Biochemist: How does a nanobody grip a site where exposed hydrophobic side chains lie among charges and backbone groups that need polar partners? That is the problem on this BrnT family toxin from Rhodobacterales.

Target: MRFSWDEAKREAVLAKHGIDFVDILPMFAGRLLVIPSHRDEPRWLAIGMVDGLEYAVVFTRRGDELRLISARRAKRNERRHYHAHEP

Starting nanobody: QVQLVQSGGGLVQAGGSLRLSCAASVRTFSTYLMGWYRQAPGKQRELVADIFPGGFKMYADSGKGRFTISRDNAKNTVYLQMNRLKPEDTAVYYCHAQNILDLSDSAWGQGTQVTVSS

This is the structural model for those sequences.
């Protein structure tokens, strides 16, 4: 499995949200709440934590790549759902 | 730095089951994304299933509903349970480990042959 992204998108997300895709990768080492997409291209919304903060990441799978499409801070409802389903 | 040793596999009749195992030689297994891949003769290696450190799983369509990936962090081991095997599942199966906290730390297992006879 390899992580990948569009470099122009990485720069845009950093400028807009203050989040670098490289710095968000540790989120995938912890518990994730994942919401699948039912569109033609499989997309997933993952909610997870980095350094005590909740993040929301849109990703897709392309072969053996997990491709990051977008990243932002999790919204209030997303944070509630994430913590309500803790083991 | 991580090293992987696979076991399981072999010859089985169509409709049968096999369980593949892959043991990792690390202290921090809980930070590794573990996956199973396969390569049939004349084909490219393809993903079968991944399991993330927190337990989230992803499956390729080819084995969905028939294959189950699991991990036992206490034993530093990942498994692939393969049910209702078909001749099309015949391949060499490889485990793969990726440390999410250190992307330079990854490895492949040695491979194990799975042969499904009709």
């Amino acid at each position: 499995m390899r992580f990948s992204w569009d470099e122009a998108k990485r720069e845009a997300v950093l400028a807009k949200h203050g989040i670098d895709f490289v710095d968000i990768l540790p989120m995938f080492a912890g518990r994730l709440l994942v919401i699948p997409s039912h569109r033609d291209e499989p997309r997933w919304l993952a909610i997870g934590m980095v350094d005590g903060l909740e993040y929301a990441v849109v990703f897709t799978r392309r072969g053996d790549e997990l491709r990051l499409i977008s990243a932002r801070r999790a919204k209030r409802n997303e944070r509630r759902h994430y913590h309500a389903h803790e083991p | 730095q991580v090293q992987l040793v696979q076991s399981g596999g072999g010859l089985v009749q169509a409709g049968g089951s096999l369980r593949l195992s892959c043991a990792a030689s690390v202290r921090t297994f809980s930070t590794y994304l573990m996956g199973w891949y396969r390569q049939a003769p004349g084909k490219q290696r393809e993903l079968v299933a991944d399991i993330f450190p927190g337990g989230f799983k992803m499956y390729a369509d080819s084995g969905k509903g028939r294959f189950t990936i699991s991990r036992d962090n206490a034993k530093n081991t990942v498994y692939l349970q393969m049910n209702r095997l078909k001749p099309e599942d015949t391949a060499v199966y490889y485990c793969h480990a990726q440390n999410i906290l250190d992307l330079s730390d990854s490895a492949w297992g040695q491979g194990t042959q799975v042969t499904v006879s009709s």

Structural biologist: None of these binders has been made or tested; all structures and binding effects are predictions. Numbering runs sequentially along each chain, without an antibody scheme.

Biochemist: The first candidate has binder swaps M58Q and L103I. M58 in CDR2 lies against target W44, F59 and R61; L103 in CDR3 meets target L25. Does it outperform the start?

Structural biologist: No, it is predicted to underperform badly, with no reliable binding mode. Glutamine may be too polar for that aromatic patch, but either swap could be responsible.

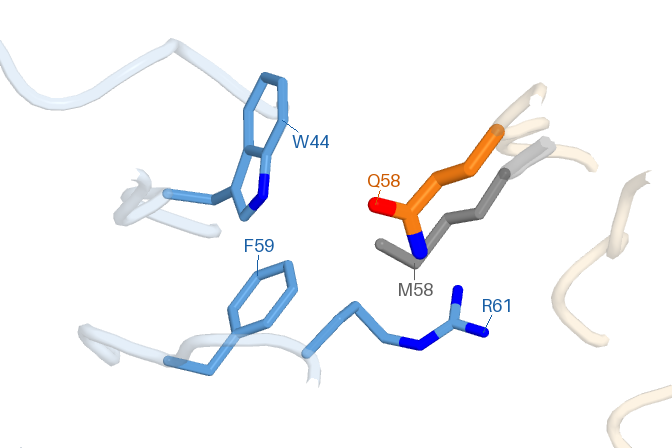
M58Q near target W44, F59 and R61, with the old side chain gray, the new orange and target residues blue. Throughout, dashed lines are the polar contacts of just the one model drawn; the text follows the consensus of the predictions, so the two can differ.

Biochemist: Are F52L and G54A in CDR2 a gain? F52 contacts target F28 and L66; G54 grazes target A29 and G30.

Structural biologist: No, predicted affinity is about unchanged, so the start remains the running best. L52 keeps F28 but loses L66, and A54 brushes target G30, R31 and L32. Leucine probably supplies enough hydrophobic surface.

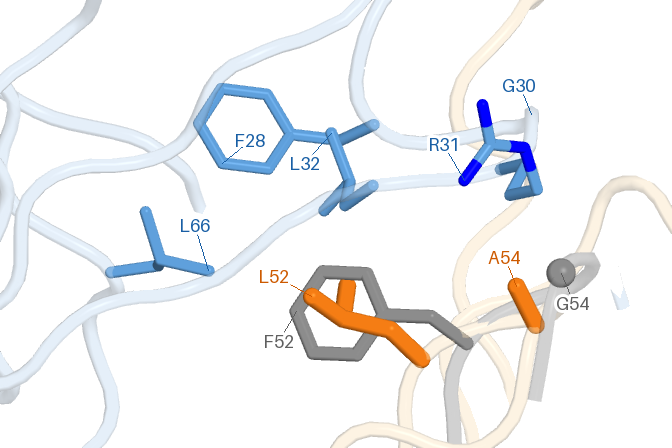
F52L and G54A with target F28, G30, R31, L32 and L66.

Biochemist: T31 in CDR1 has no lasting target contact. Is T31N enhancing, neutral or detrimental?

Structural biologist: Neutral in the prediction. N31 also stays clear, while binder Y37 and D50 trade target M1 for R2.

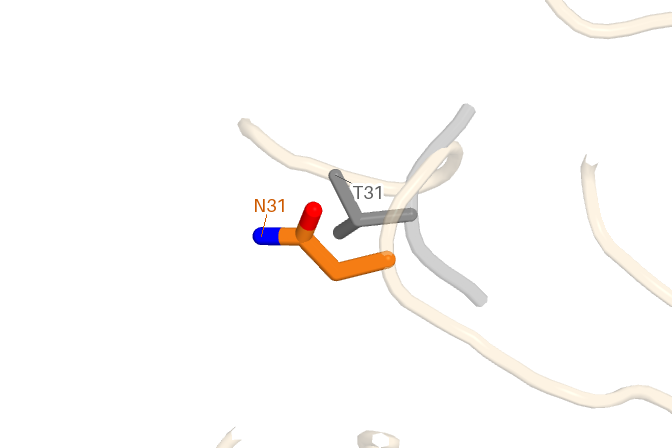
T31N, with no target residue close enough to draw.

Biochemist: N99D and S104G change CDR3 residues that also lack steady contacts. Will binding be worse?

Structural biologist: No, about equal in the model. Neither newcomer engages the target, and a similar shift from M1 to R2 appears.

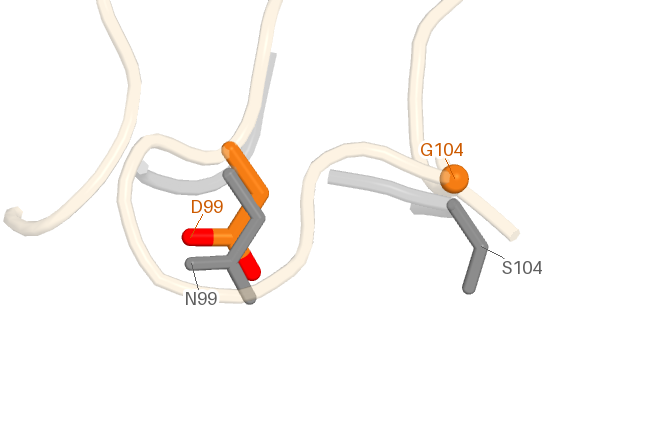
N99D and S104G, with no target residue near enough to show.

Biochemist: L33 in CDR1 rests against target M1, and L103 against target L25. Do L33N and L103N bind more tightly or loosely?

Structural biologist: More tightly, by prediction, making this the running best. N33 still meets M1, while N103 lies against target F3 and hydrogen-bonds to its backbone. Satisfying that backbone plausibly helps, though the swaps arrive together.

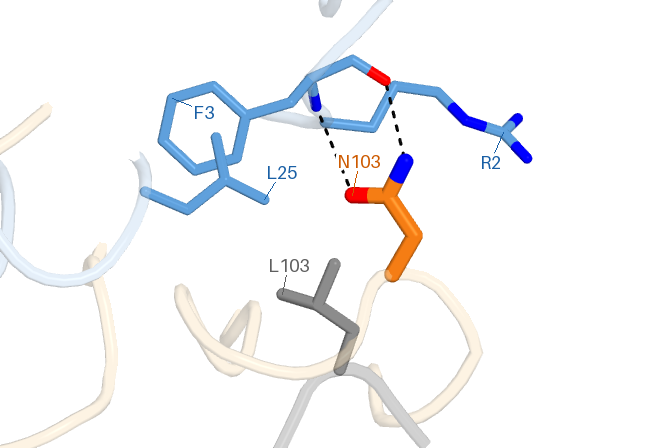
L103N with target R2, F3 and L25.

Biochemist: In CDR3, I100 touches target F3, F28 and A29, and L101 touches target P26. Does I100Q with L101F outperform the running best?

Structural biologist: No, it is predicted to fall far short, without a dependable pose. An amide may suit that nonpolar patch poorly, or the ring may crowd P26.

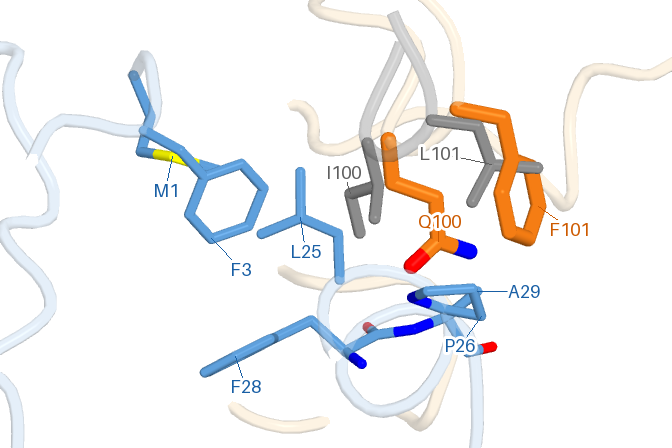
I100Q and L101F laid onto the earlier design's pose, with target F3, P26, F28 and A29.

Biochemist: In CDR2, P53 contacts target A29, and F56 covers target L32 and V34. Do P53Q and F56H gain affinity?

Structural biologist: No, predicted affinity drops sharply, and the placement is uncertain. Both put polar groups against nonpolar partners, and losing proline may loosen the loop.

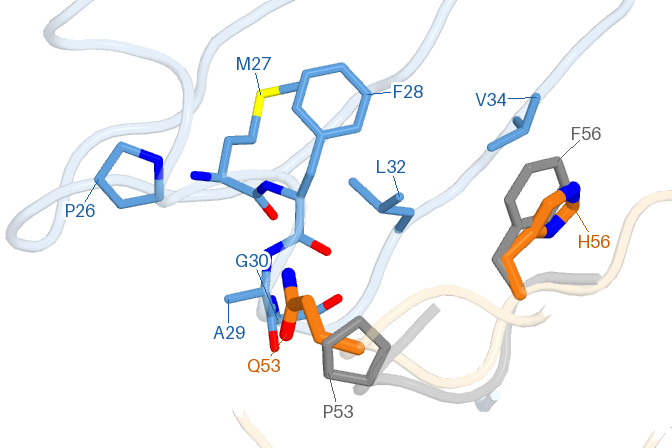
P53Q and F56H laid onto the earlier design's pose, with target A29, L32 and V34.

Biochemist: N33 meets target M1, while N99 has no stable partner. How would you classify N33L with N99L?

Structural biologist: Detrimental, as modelled. L33 keeps M1, and binder L99, I100 and N103 hydrogen-bond to M1's backbone, but binder Y37 loses its bond there. The new bonds apparently fail to compensate.

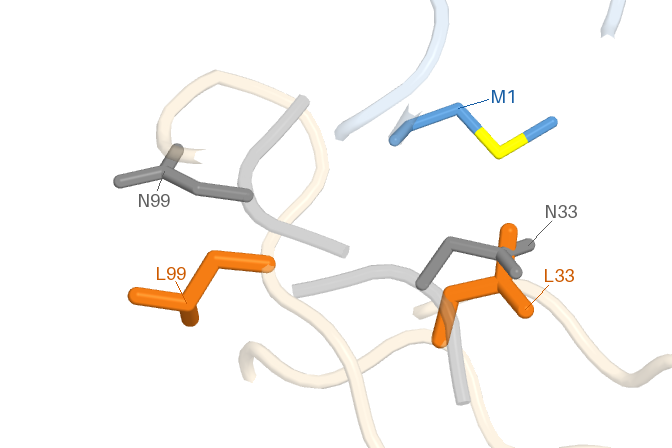
N33L and N99L with target M1.

Biochemist: P53 touches target A29, and H96 in CDR3 hydrogen-bonds to target M1's backbone. Will P53A with H96I bind worse?

Structural biologist: Yes, worse in the prediction. A53 retains A29, but isoleucine's side chain cannot hydrogen-bond and only skims M1. Binder Y37's bond goes too, so M1 may be left poorly anchored.

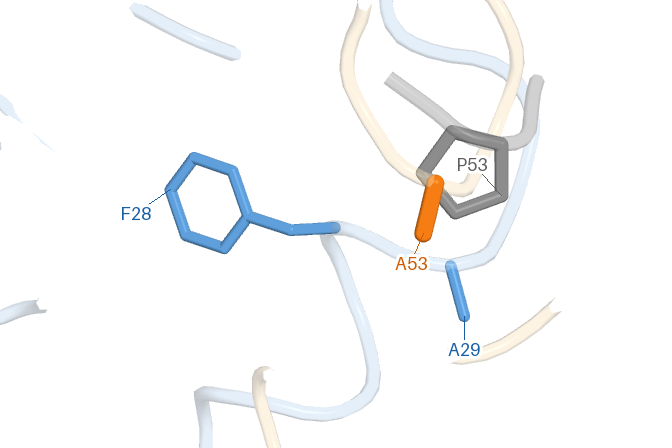
P53A with target F28 and A29.

Biochemist: N103 holds target F3 through contact and a backbone hydrogen bond. Is N103G tighter or looser?

Structural biologist: Far looser, the model says. Glycine makes no lasting contact, and binder Y37's bond to target M1 disappears. This lone swap suggests that the side chain at 103 helps secure the target's N-terminus.

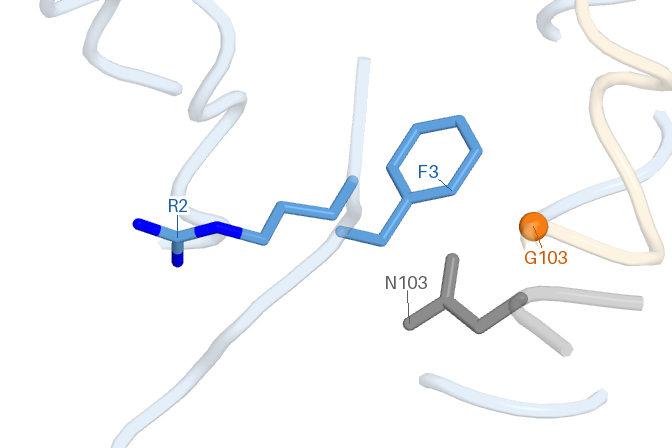
N103G with target R2 and F3.

Biochemist: G54 grazes target A29 and G30; F56 covers target L32 and V34. Does G54V with F56L outperform the running best?

Structural biologist: No, it is predicted to do much worse, with no trustworthy pose. Valine may strain the turn, or leucine may cover too little.

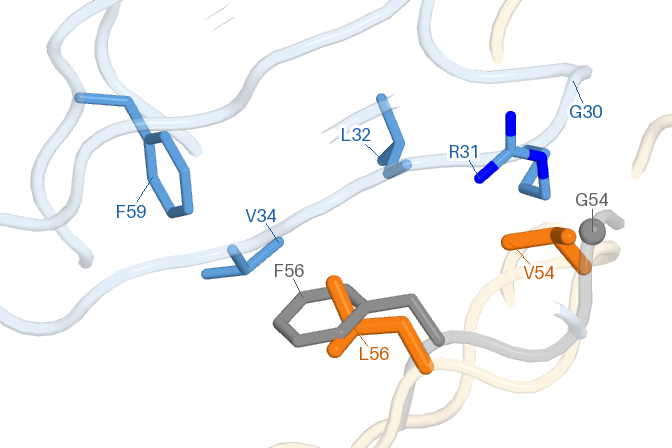
G54V and F56L with target G30, R31, L32, V34 and F59.

Biochemist: F52 sits among target M1, F28 and L66, and L101 meets target P26. Are F52Y and L101K a gain?

Structural biologist: No, computed affinity falls steeply and no convincing complex forms. A hydroxyl or a charge could each be costly in nonpolar surroundings.

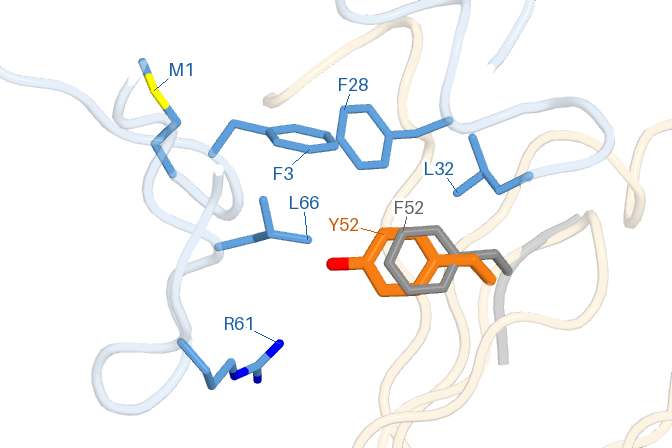
F52Y with target M1, F3, F28, L32, R61 and L66.

Biochemist: Q98 in CDR3 lies against target M1 and R2. Which class does Q98M fall into?

Structural biologist: Enhancing, by prediction, and it joins the running best. M98 keeps M1 and exchanges R2 for target F3. Its flexible, nonpolar side chain likely suits those hydrophobic neighbours better than an amide.

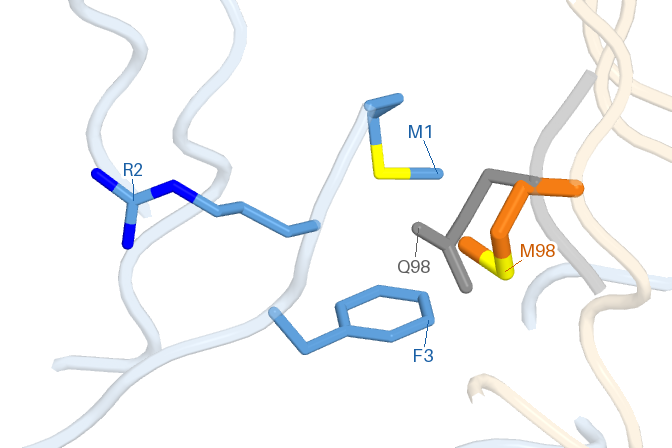
Q98M with target M1, R2 and F3.

Biochemist: F52 still contacts target M1, F28 and L66. Will F52Y alone bind worse?

Structural biologist: Yes, far worse in the model, with no credible pose. Only a hydroxyl is added, so the pocket probably lacks room or a partner for it.

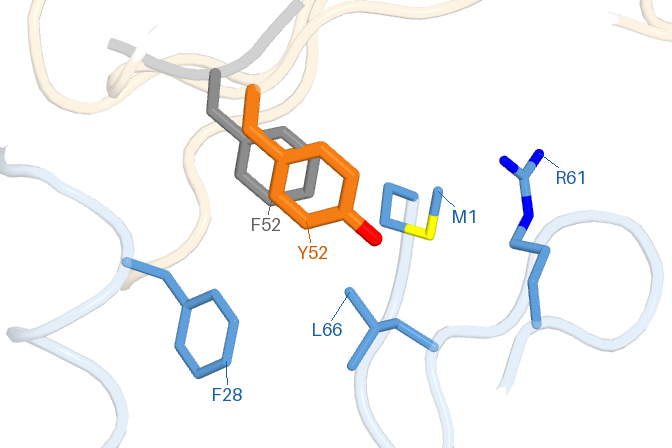
F52Y with target M1, F28, R61 and L66.

Biochemist: Neither T31 nor CDR2's K57 steadily touches the target. Is T31N with K57A tighter or looser?

Structural biologist: Predicted binding is much looser. Both positions stay out of contact, though binder M98 slips from target F3 to R2. The contacts do not explain so large a loss.

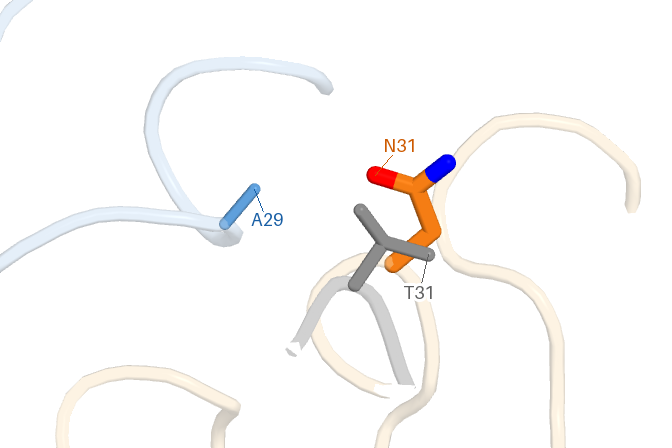
T31N with target A29.

Biochemist: P53 rests against target A29, and G54 skims target A29, G30 and R31. Does P53G with G54L outperform the running best?

Structural biologist: No, it underperforms greatly in the prediction. L54 settles against G30 and R31, but G53 hardly reaches A29, and binder M98 loses target F3. Moving the glycine and dropping proline may reshape the turn.

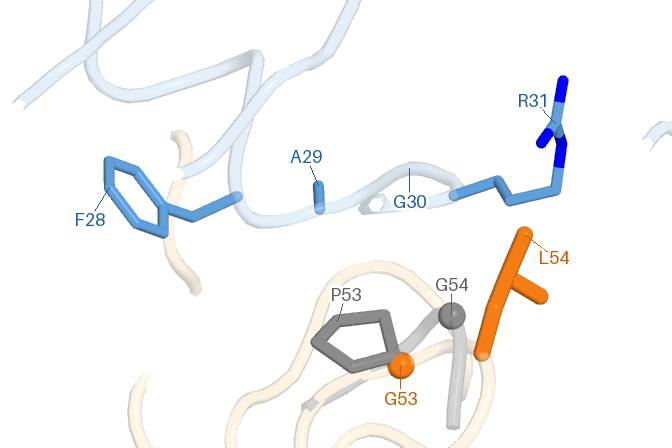
P53G and G54L with target F28, A29, G30 and R31.

Biochemist: S30 in CDR1 brushes target A29, and D50 in CDR2 forms a salt bridge with target R61. Do S30T and D50F gain affinity?

Structural biologist: No, expected affinity is far lower. T30 still brushes A29, and F50 reaches target M1 and L66, but the salt bridge is gone. Leaving R61 without that countercharge is the likelier cost.

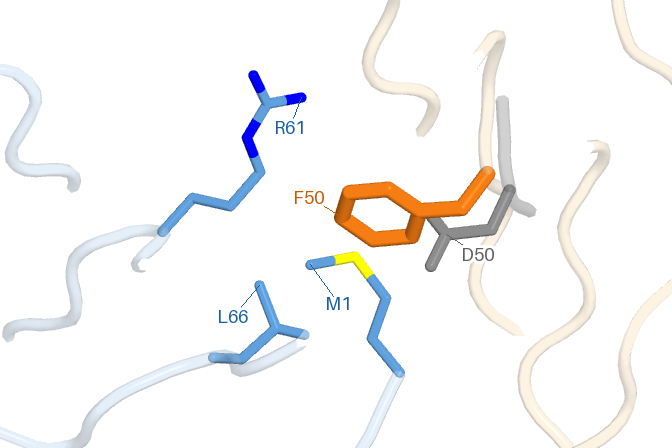
D50F with target M1, R61 and L66.

Biochemist: K57 and CDR3's D105 both lack persistent target contacts. How do you classify K57A with D105T?

Structural biologist: Enhancing in the model, so both enter the running best. Neither touches the target, but binder N103 gains a hydrogen bond to target F3's backbone and contact with L25. The effect seems indirect, and since K57A also appears in a much poorer candidate, it cannot be credited alone.

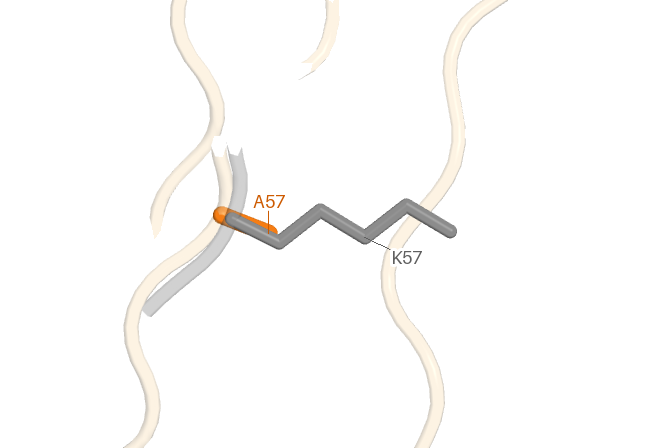
K57A, with no target residue close enough to draw.

Biochemist: F52 now contacts target M1, F3, F28 and L66. Will F52S bind worse?

Structural biologist: Yes, far worse by prediction, with no dependable placement. Small, polar serine probably leaves that hydrophobic pocket unfilled.

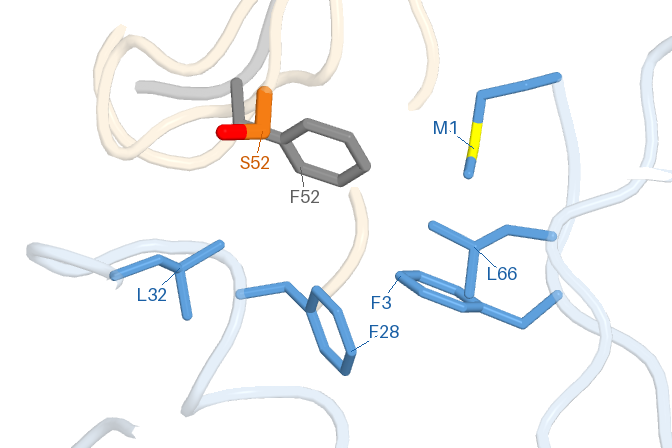
F52S laid onto the earlier design's pose, with target M1, F3, F28, L32 and L66.

Biochemist: Which design is best overall?

Structural biologist: The one carrying L33N, K57A, Q98M, L103N and D105T. It is predicted to bind far better than the start, with a confidently modelled interface.

Final nanobody: QVQLVQSGGGLVQAGGSLRLSCAASVRTFSTYNMGWYRQAPGKQRELVADIFPGGFAMYADSGKGRFTISRDNAKNTVYLQMNRLKPEDTAVYYCHAMNILDNSTSAWGQGTQVTVSS

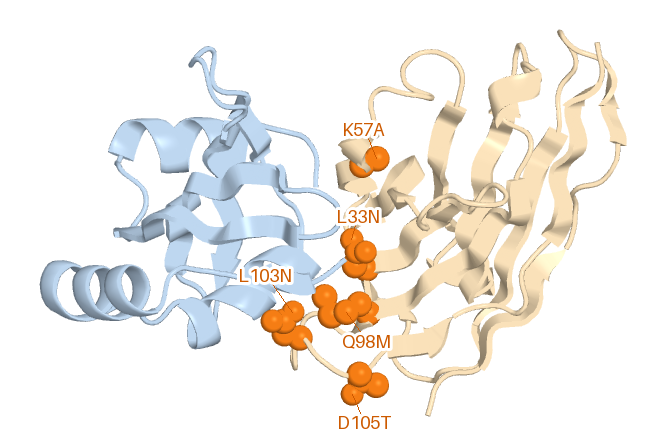
The final complex, with the target pale blue, the binder pale orange and side chains that differ from the start as orange spheres.

Biochemist: What does this target want from a binder?

Structural biologist: The predictions favor a hydrophobic core with well-placed polar anchors. Binder F52 fills the pocket of target M1, F3, F28 and L66, and M98 covers M1 and F3. Around them, binder P53, F56, M58, I100 and L101 cover nonpolar target residues including P26, A29, V34 and W44, though the evidence for these comes from paired swaps.

For anchors, the predictions favor binder D50 opposite target R61, Y37 and H96 bonding to M1's backbone, and N103 bonding to F3's. They argue against tyrosine or serine at binder position 52 and glycine at 103. More tentatively, avoid polar side chains on the hydrophobic rim, bulk at 54, and trading the salt bridge for extra packing.